The target is a xylose isomerase-like TIM barrel domain-containing protein from Haloferax sp. Atlit-12N: MDTVVLPYLDAAHFDSAEAVTETAALVESVAVPLKDAGFDFCYHNHDHELTSVSGEYETALDLLAAELETVDLELDVGWVQAAGHDPVTFLERHADHIDLVHAKDIVTATRTPVEAGTGDVDFKAIEVAVRDAGCSWAIYEHDSPSDPLDSLSHGAGFLSAWKKR

The starting binder is a 119-residue nanobody (VHH): QVQLVESGGGLVQAGGSLRLSCAASGSDFIIFLDGWYRQAPGKQRELVATINLFDIINYADSVKGRFTISRDNAKNTVYLQMNSLKPEDTAVYYCRHTILQDDTLHLYWGQGTQVTVSS

Here is the predicted structure of the unmutated complex.
Amino acid sequence: MDTVVLPYLDAAHFDSAEAVTETAALVESVAVPLKDAGFDFCYHNHDHELTSVSGEYETALDLLAAELETVDLELDVGWVQAAGHDPVTFLERHADHIDLVHAKDIVTATRTPVEAGTGDVDFKAIEVAVRDAGCSWAIYEHDSPSDPLDSLSHGAGFLSAWKKR
Amino acid sequence: QVQLVESGGGLVQAGGSLRLSCAASGSDFIIFLDGWYRQAPGKQRELVATINLFDIINYADSVKGRFTISRDNAKNTVYLQMNSLKPEDTAVYYCRHTILQDDTLHLYWGQGTQVTVSS
Repeated sequence: MDTVVLPYLDAAHFDSAEAVTETAALVESVAVPLKDAGFDFCYHNHDHELTSVSGEYETALDLLAAELETVDLELDVGWVQAAGHDPVTFLERHADHIDLVHAKDIVTATRTPVEAGTGDVDFKAIEVAVRDAGCSWAIYEHDSPSDPLDSLSHGAGFLSAWKKR
Repeated sequence: QVQLVESGGGLVQAGGSLRLSCAASGSDFIIFLDGWYRQAPGKQRELVATINLFDIINYADSVKGRFTISRDNAKNTVYLQMNSLKPEDTAVYYCRHTILQDDTLHLYWGQGTQVTVSS
């Protein structure tokens, strides 16, 4: 079992509800053949996706989560909170689309990643919400994760080999 | 970064044909989706055709059967063959690609090329 994590979509993907819908369709179109080849496909959010869009959804990330079928969301609760949104409420809204919660701590006022337990994220509340949603979670101490890129590099190698065909 | 350069637009009589090209250049990138969009005066931009990394193709209903998207991976170039052109196909045509570079999936736009179909 291998998982491909898409770690970043640039801001243009979230400029409007139409852009988000087109992006969802794109990532789904790639995820289906990957799933047929034995790979799961996830998107890892940051904070810029929690921008406002028109329509019934509060943020572009809400709309993306609602539009995804095959692609799971790896939710980074620290970035949700840094963007001024409640990660517990977000997780509860989208539990069916979230397979993994990436729990990183952050000082909300400065948007600064910090060691777990030293920032503003309520990890006890997150643990309860994760358990209730039935999803997995991982706590990172600090720093940008180097090992998630190993998964992406493996998937990128598969994609590159396919492109060359 | 990646640059997209379109060519092949012009003036053509109704019923005629044009072939658009969009060449992508740069270093160390993977194209997830090659796309053609168009924007007629006073209208919103609309999708025309896409081809993804796995050669899955989509067309707008208005162009199905008349337009064909294809790709030459050795040249990083996508083509749009437009046959049986109608006056309502008059628009600026843009390539827009979704490209993975430096662990980020970017949207890149071409400059646009004018297609004018006279009756």

The site on the target is a largely hydrophobic helical surface, including L26, V30, P33, L34 and L159, with a more polar flank formed by the P7 to D10 loop, H13 and E22. The nanobody sets CDR1 and CDR2 against the helices and runs CDR3 along the loop. Numbering is sequential along each chain, not by an antibody scheme. All structures and outcomes here are computed predictions, untested by experiment.

The first trial is L33Y in CDR1, where the leucine rests against target L26. Versus the starting design, the L33Y variant is probably the stronger binder, and it becomes the current lead. The tyrosine keeps that contact, while binder F32 now also reaches L26 and binder I56 meets target P33. The larger ring may help seat its neighbors on the helix.

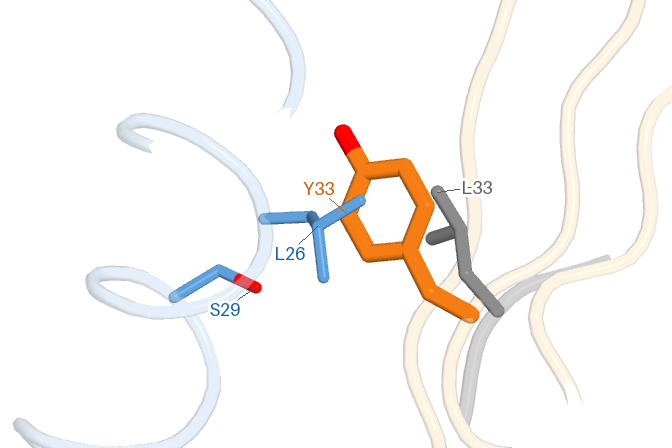
L33Y is shown near target L26 and S29, with the old side chain gray, the new one orange and target residues blue. Here and below, any dashes link polar atoms that lie close in one sampled model; a bond that most other predictions lack is treated as absent in the text.

Trial 2 is N52D/F54W in CDR2. N52 hydrogen-bonds to the backbone and side chain of target S29 and touches V30, while F54 lies among target V30, P33, L34 and W162. N52D/F54W is predicted to be strongly unfavorable for binding and is dropped. No reliable pose emerges. Aspartate gives up the amide's hydrogen-bond donor and tryptophan may be too bulky, but we cannot separate the two effects.

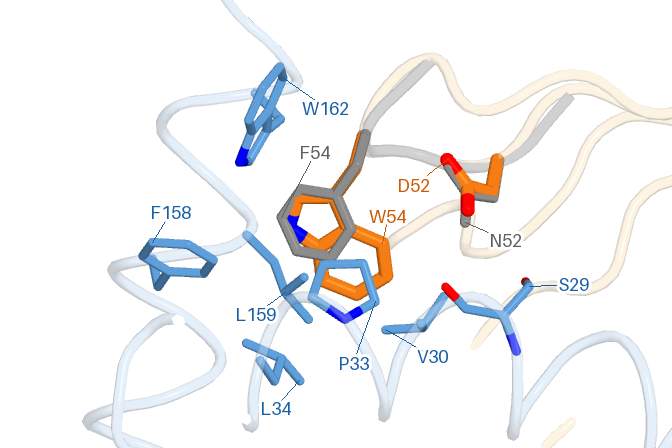
N52D/F54W is laid onto the earlier design's pose, near target S29, V30, P33, L34 and W162.

Next comes H106Y in CDR3, where the histidine of the current lead only grazes target D10 and H13. Honestly, the modelled H106Y mutant looks like a wash, so the histidine stays. The tyrosine makes fuller contact with D10, but binder L107 loses its backbone hydrogen bond to that same residue, and the two changes may cancel.

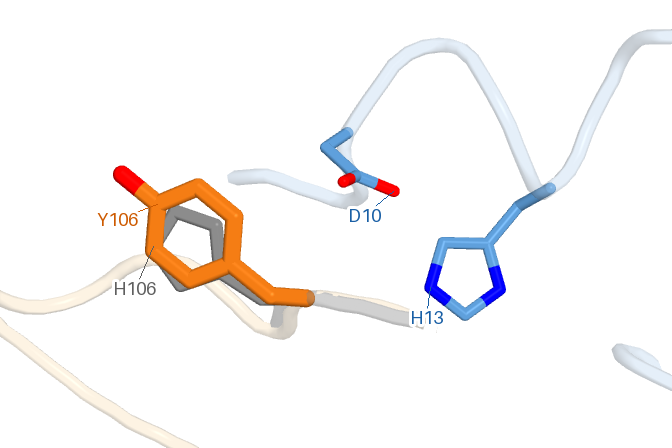
H106Y is shown beside target D10 and H13.

Trial 4, T98K, replaces a CDR3 threonine that leans on target L26. Engineered into the current lead, T98K is expected to loosen binding greatly, and it is discarded. The binder can no longer be placed with confidence. A long, positively charged side chain is plausibly costly to bury beside a leucine.

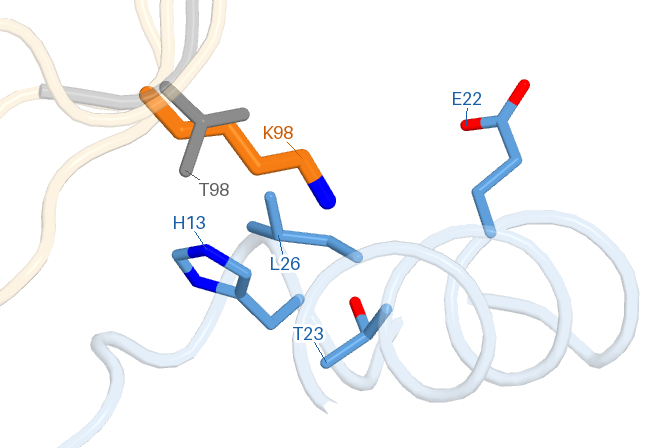
T98K is shown among target H13, E22, T23 and L26.

Trial 5 is I30Q/L53N. I30 in CDR1 touches target L159 and S160, and L53 in CDR2 touches target V30 and W162. Versus the current lead, this variant is predicted to be much the weaker binder, so neither swap is kept. Its pose is uncertain. Both swaps put polar amides against a mostly greasy surface, and either could be responsible.

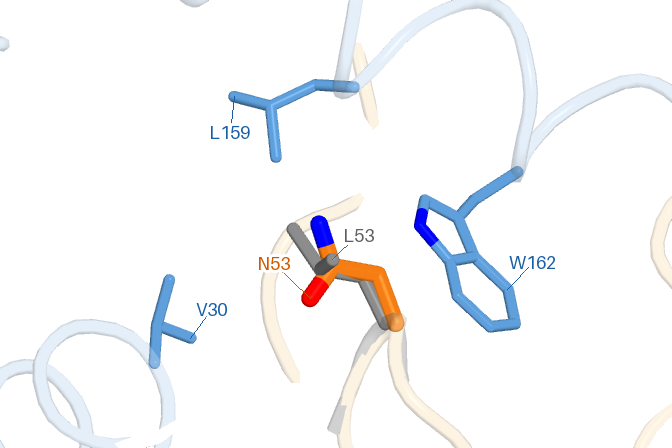
L53N is laid onto the earlier design's pose, beside target V30, L159 and W162.

Trial 6 makes two CDR3 swaps, R96Y/L105N. R96 forms a salt bridge with target E22, while L105 nestles against target L6 and L9 and hydrogen-bonds, backbone to backbone, with Y8 and D10. R96Y/L105N is computed to be highly unfavorable for binding and is set aside. There is no dependable complex to inspect, but the pair removes both a complementary charge and a hydrophobic anchor, and either loss might suffice.

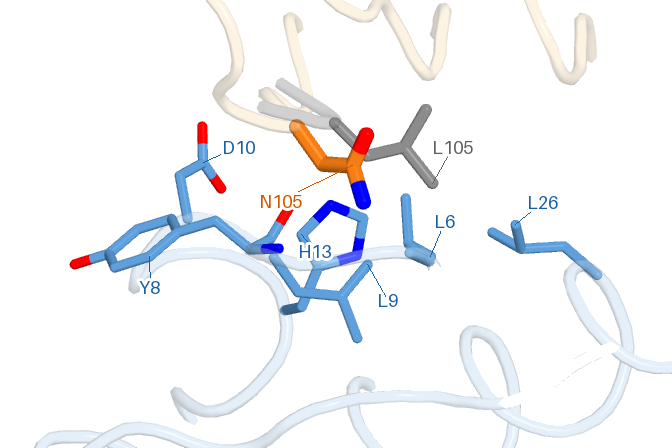
L105N is laid onto the earlier design's pose, near target L6, Y8, L9 and D10.

Trial 7 is F32Y, at a CDR1 ring lodged among target L26, V30 and L159. In the prediction, the F32Y mutant looks like a big step backward, and phenylalanine is retained. The variant finds no convincing pose. Since the only addition is a hydroxyl, I suspect this hydrophobic pocket lacks either the room or a hydrogen-bond partner for it.

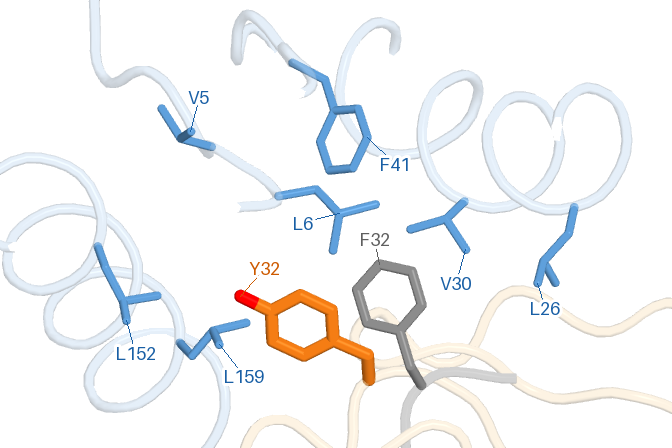
F32Y is shown among target L26, V30, F41, L152 and L159.

Trial 8, I56V, shortens a CDR2 side chain that sits on target P33. Introduced into the current lead, I56V is predicted to loosen binding, so it is not carried forward. Valine only brushes the proline. That thinner packing probably accounts for the loss, even though binder F54 picks up target L159.

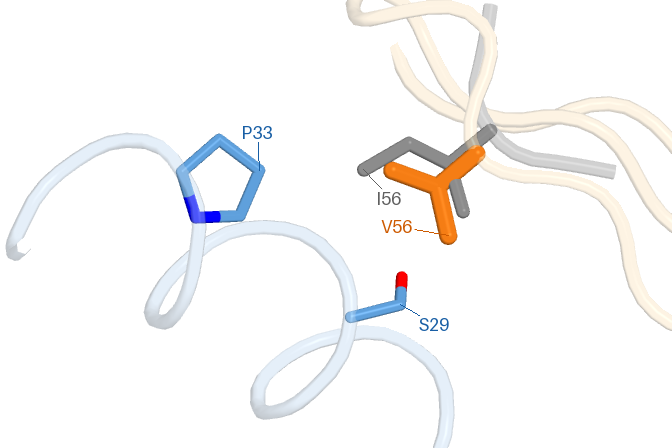
I56V is shown next to target S29 and P33.

Trial 9 is L105M, at the CDR3 leucine that contacts target L6 and L9 and pairs with the backbone of Y8 and D10. Versus the current lead, the L105M variant is expected to be a far weaker binder, and leucine stays. No trustworthy pose comes out. Methionine is hydrophobic too, so the position seems to need leucine's branched shape, perhaps to hold the backbone pairing in register.

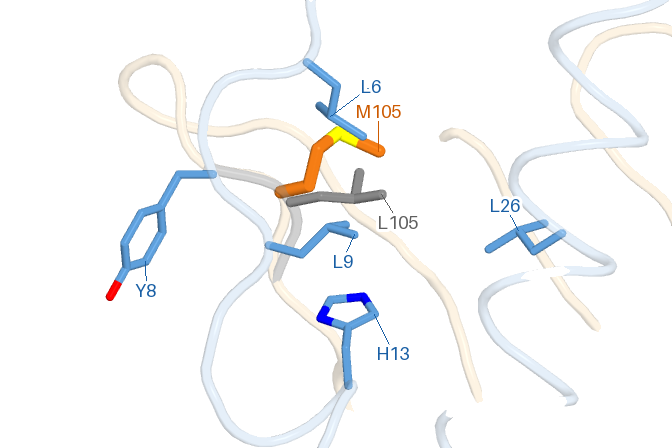
L105M is shown with target L6, Y8, L9, H13 and L26.

Two residues along, trial 10 is L107F. This leucine lies against target A12 and H13, and its backbone hydrogen-bonds to D10. L107F is predicted to be very unfavorable for binding and is rejected. The modelled placement is too uncertain to read, though a broad, rigid ring might crowd A12 and H13 and lift CDR3 off the target loop.

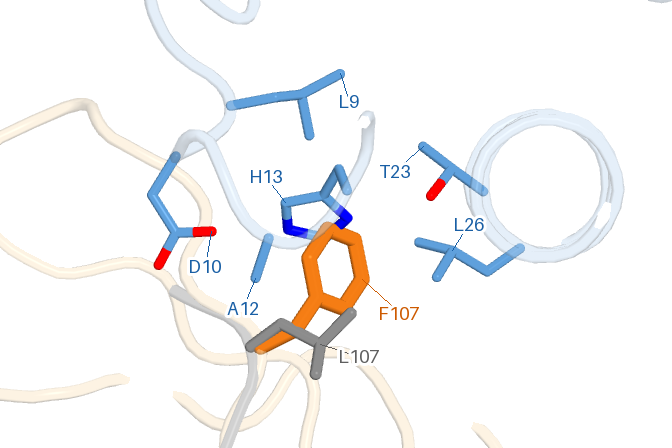
L107F is laid onto the earlier design's pose, near target L9, D10, A12 and H13.

Trial 11, F54L, changes the CDR2 ring that covers target V30, P33, L34 and W162. Honestly, the computed F54L mutant looks like a long step backward, leaving the current lead unchanged. It has no well-defined binding mode. Leucine is still greasy, but presumably cannot cover this patch as the flat phenyl ring does.

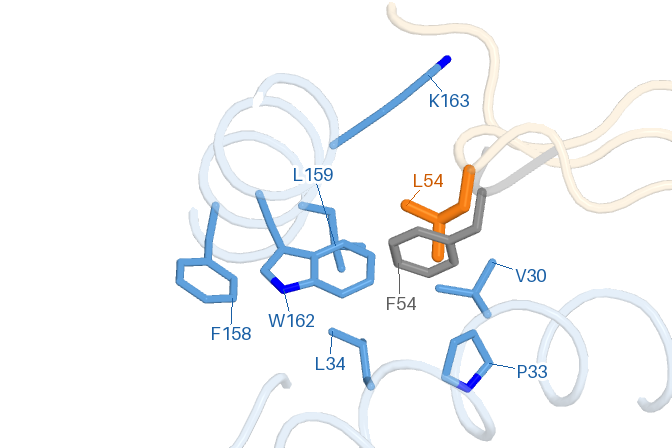
F54L is shown among target V30, P33, L34, L159 and W162.

Trial 12 is I30E, at the CDR1 isoleucine touching target L159 and S160. Engineered into the current lead, I30E is predicted to roughly preserve binding, and isoleucine is kept. The glutamate makes no lasting contact, while binder F54 gains target L159. Position 30 therefore seems tolerant, which makes L53N the likelier culprit in trial 5, although that swap is not tested alone.

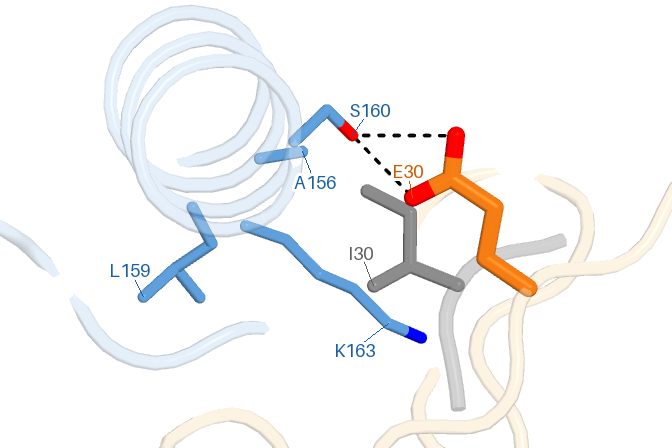
I30E is shown near target A156, L159, S160 and K163.

Trial 13 is T98H, again at the CDR3 threonine beside target L26. Versus the current lead, the T98H variant is predicted to be the stronger binder, and the swap is carried forward with L33Y. Histidine keeps the L26 packing and adds a hydrogen bond to target H13. The pose shifts, and binder Y37 loses touch with target E22. Unlike lysine, a mostly neutral ring can apparently satisfy both the greasy neighbor and the polar one.

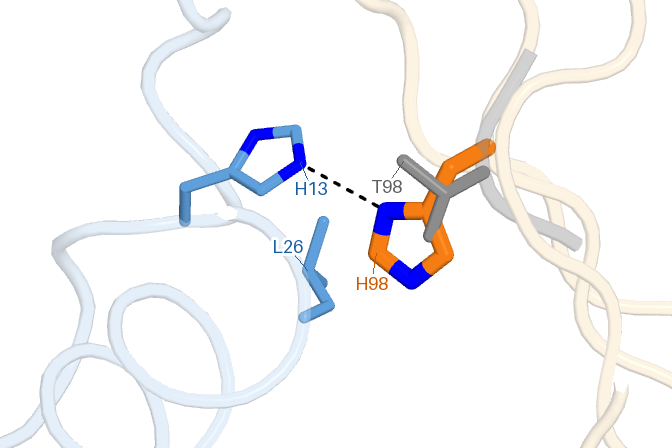
T98H is shown with target H13 and L26.

Trial 14, T104G, removes a CDR3 side chain that rests on target Y8 and D10. T104G is computed to be favorable for binding and joins the current lead. Glycine merely skims target P7 and Y8, but binder H106 now settles against Y8, while binder I56 comes off target P33. The contacts alone do not clearly explain the gain. Glycine's backbone freedom may let CDR3 follow the target loop with less strain.

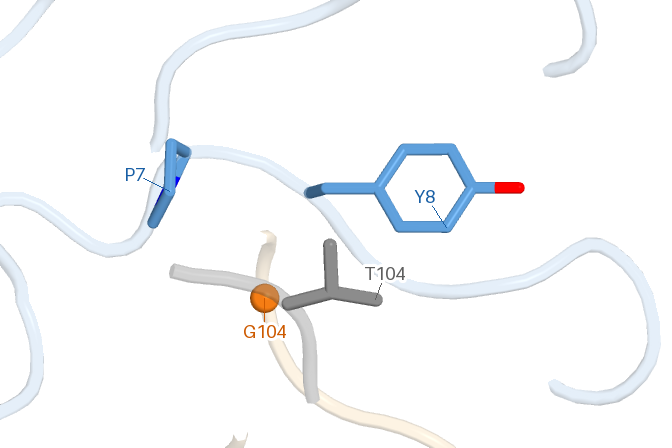
T104G is shown beside target P7 and Y8, with the old binder laid onto the new pose.

Trial 15 is R96Y alone, at the CDR3 arginine paired with target E22. As modelled, the R96Y mutant looks like a major step backward, so arginine remains. Tyrosine finds no stable partner on the target, and binder L107 loses its packing against target H13. The salt bridge appears to be an anchor, and its loss could have been enough to sink trial 6.

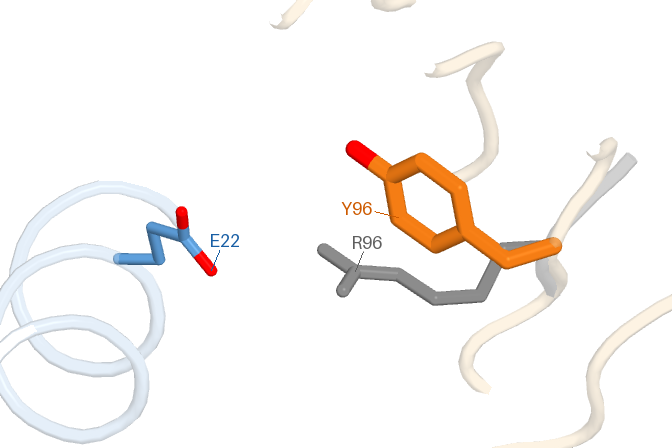
R96Y is shown near target E22.

Trial 16 is H106Y/L107M in CDR3. H106 now lies against target Y8 and D10, while L107 contacts target A12 and H13 and makes its backbone hydrogen bond to D10. Built into the current lead, H106Y/L107M is predicted to tighten binding, and both swaps are kept. The new residues have the same partners as the old, so the contacts offer no explanation. Flexible methionine may fit where phenylalanine seemed not to, or tyrosine may suit the shifted pose. H106Y was neutral in a different background, so neither swap can claim the credit.

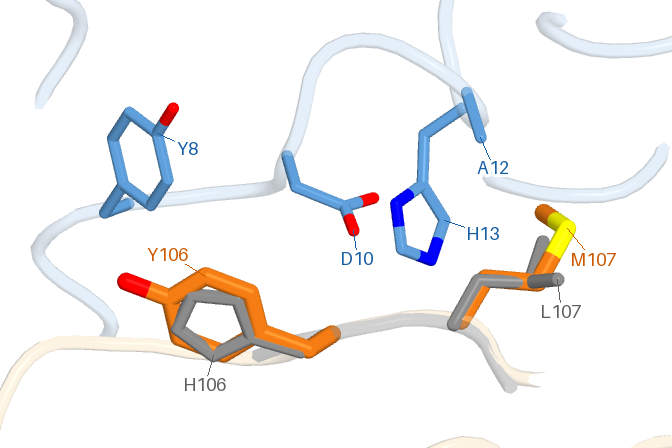
H106Y/L107M is shown with target Y8, D10, A12 and H13.

The best design overall is L33Y/T98H/T104G/H106Y/L107M, with a confidently modelled interface and far better predicted binding than the start: QVQLVESGGGLVQAGGSLRLSCAASGSDFIIFYDGWYRQAPGKQRELVATINLFDIINYADSVKGRFTISRDNAKNTVYLQMNSLKPEDTAVYYCRHHILQDDGLYMYWGQGTQVTVSS

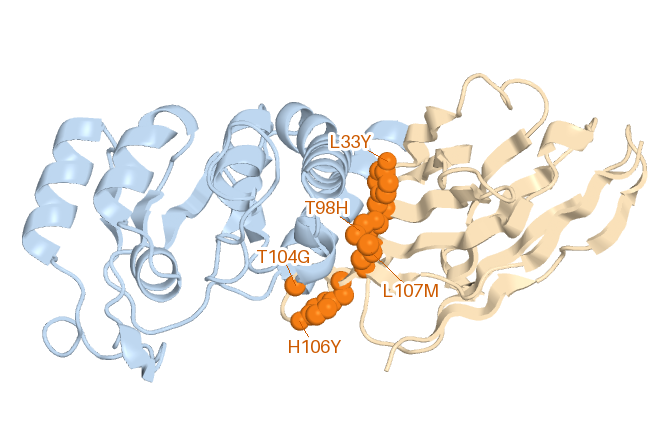
The whole final complex is shown with the target pale blue, the binder pale orange and the side chains that differ from the start as orange spheres.

On the target's helices, the predictions favor closely fitted hydrophobic side chains. In the final model, binder F32 sits among target L26, V30, F41 and L152, and binder F54 covers target V30, P33, L34, A156 and L159. Both positions prefer phenylalanine to the alternatives tried. Around them, binder Y33 rests on target L26, binder L53 on target V30 and L152, and binder L100 on target P148, L149 and L152, while the amide of binder N52 hydrogen-bonds to target S29.

On the polar flank, they favor a CDR3 with arginine at 96 for target E22, histidine at 98 for target H13 and L26, and leucine at 105 to pack against target L6 and L9 while its backbone pairs with Y8 and D10. Glycine is preferred at 104, as is the tyrosine and methionine pair at 106 and 107.

The things to avoid in the binder are a hydroxyl on ring 32, leucine in place of ring 54, loss of the salt bridge at 96, lysine at 98, methionine at 105 and phenylalanine at 107. Shortening I56 costs less, a polar residue at 53 is suspect, and position 30 looks forgiving. At the main hydrophobic anchors, even conservative swaps sharply weaken predicted binding, so shape seems to matter there as much as greasiness.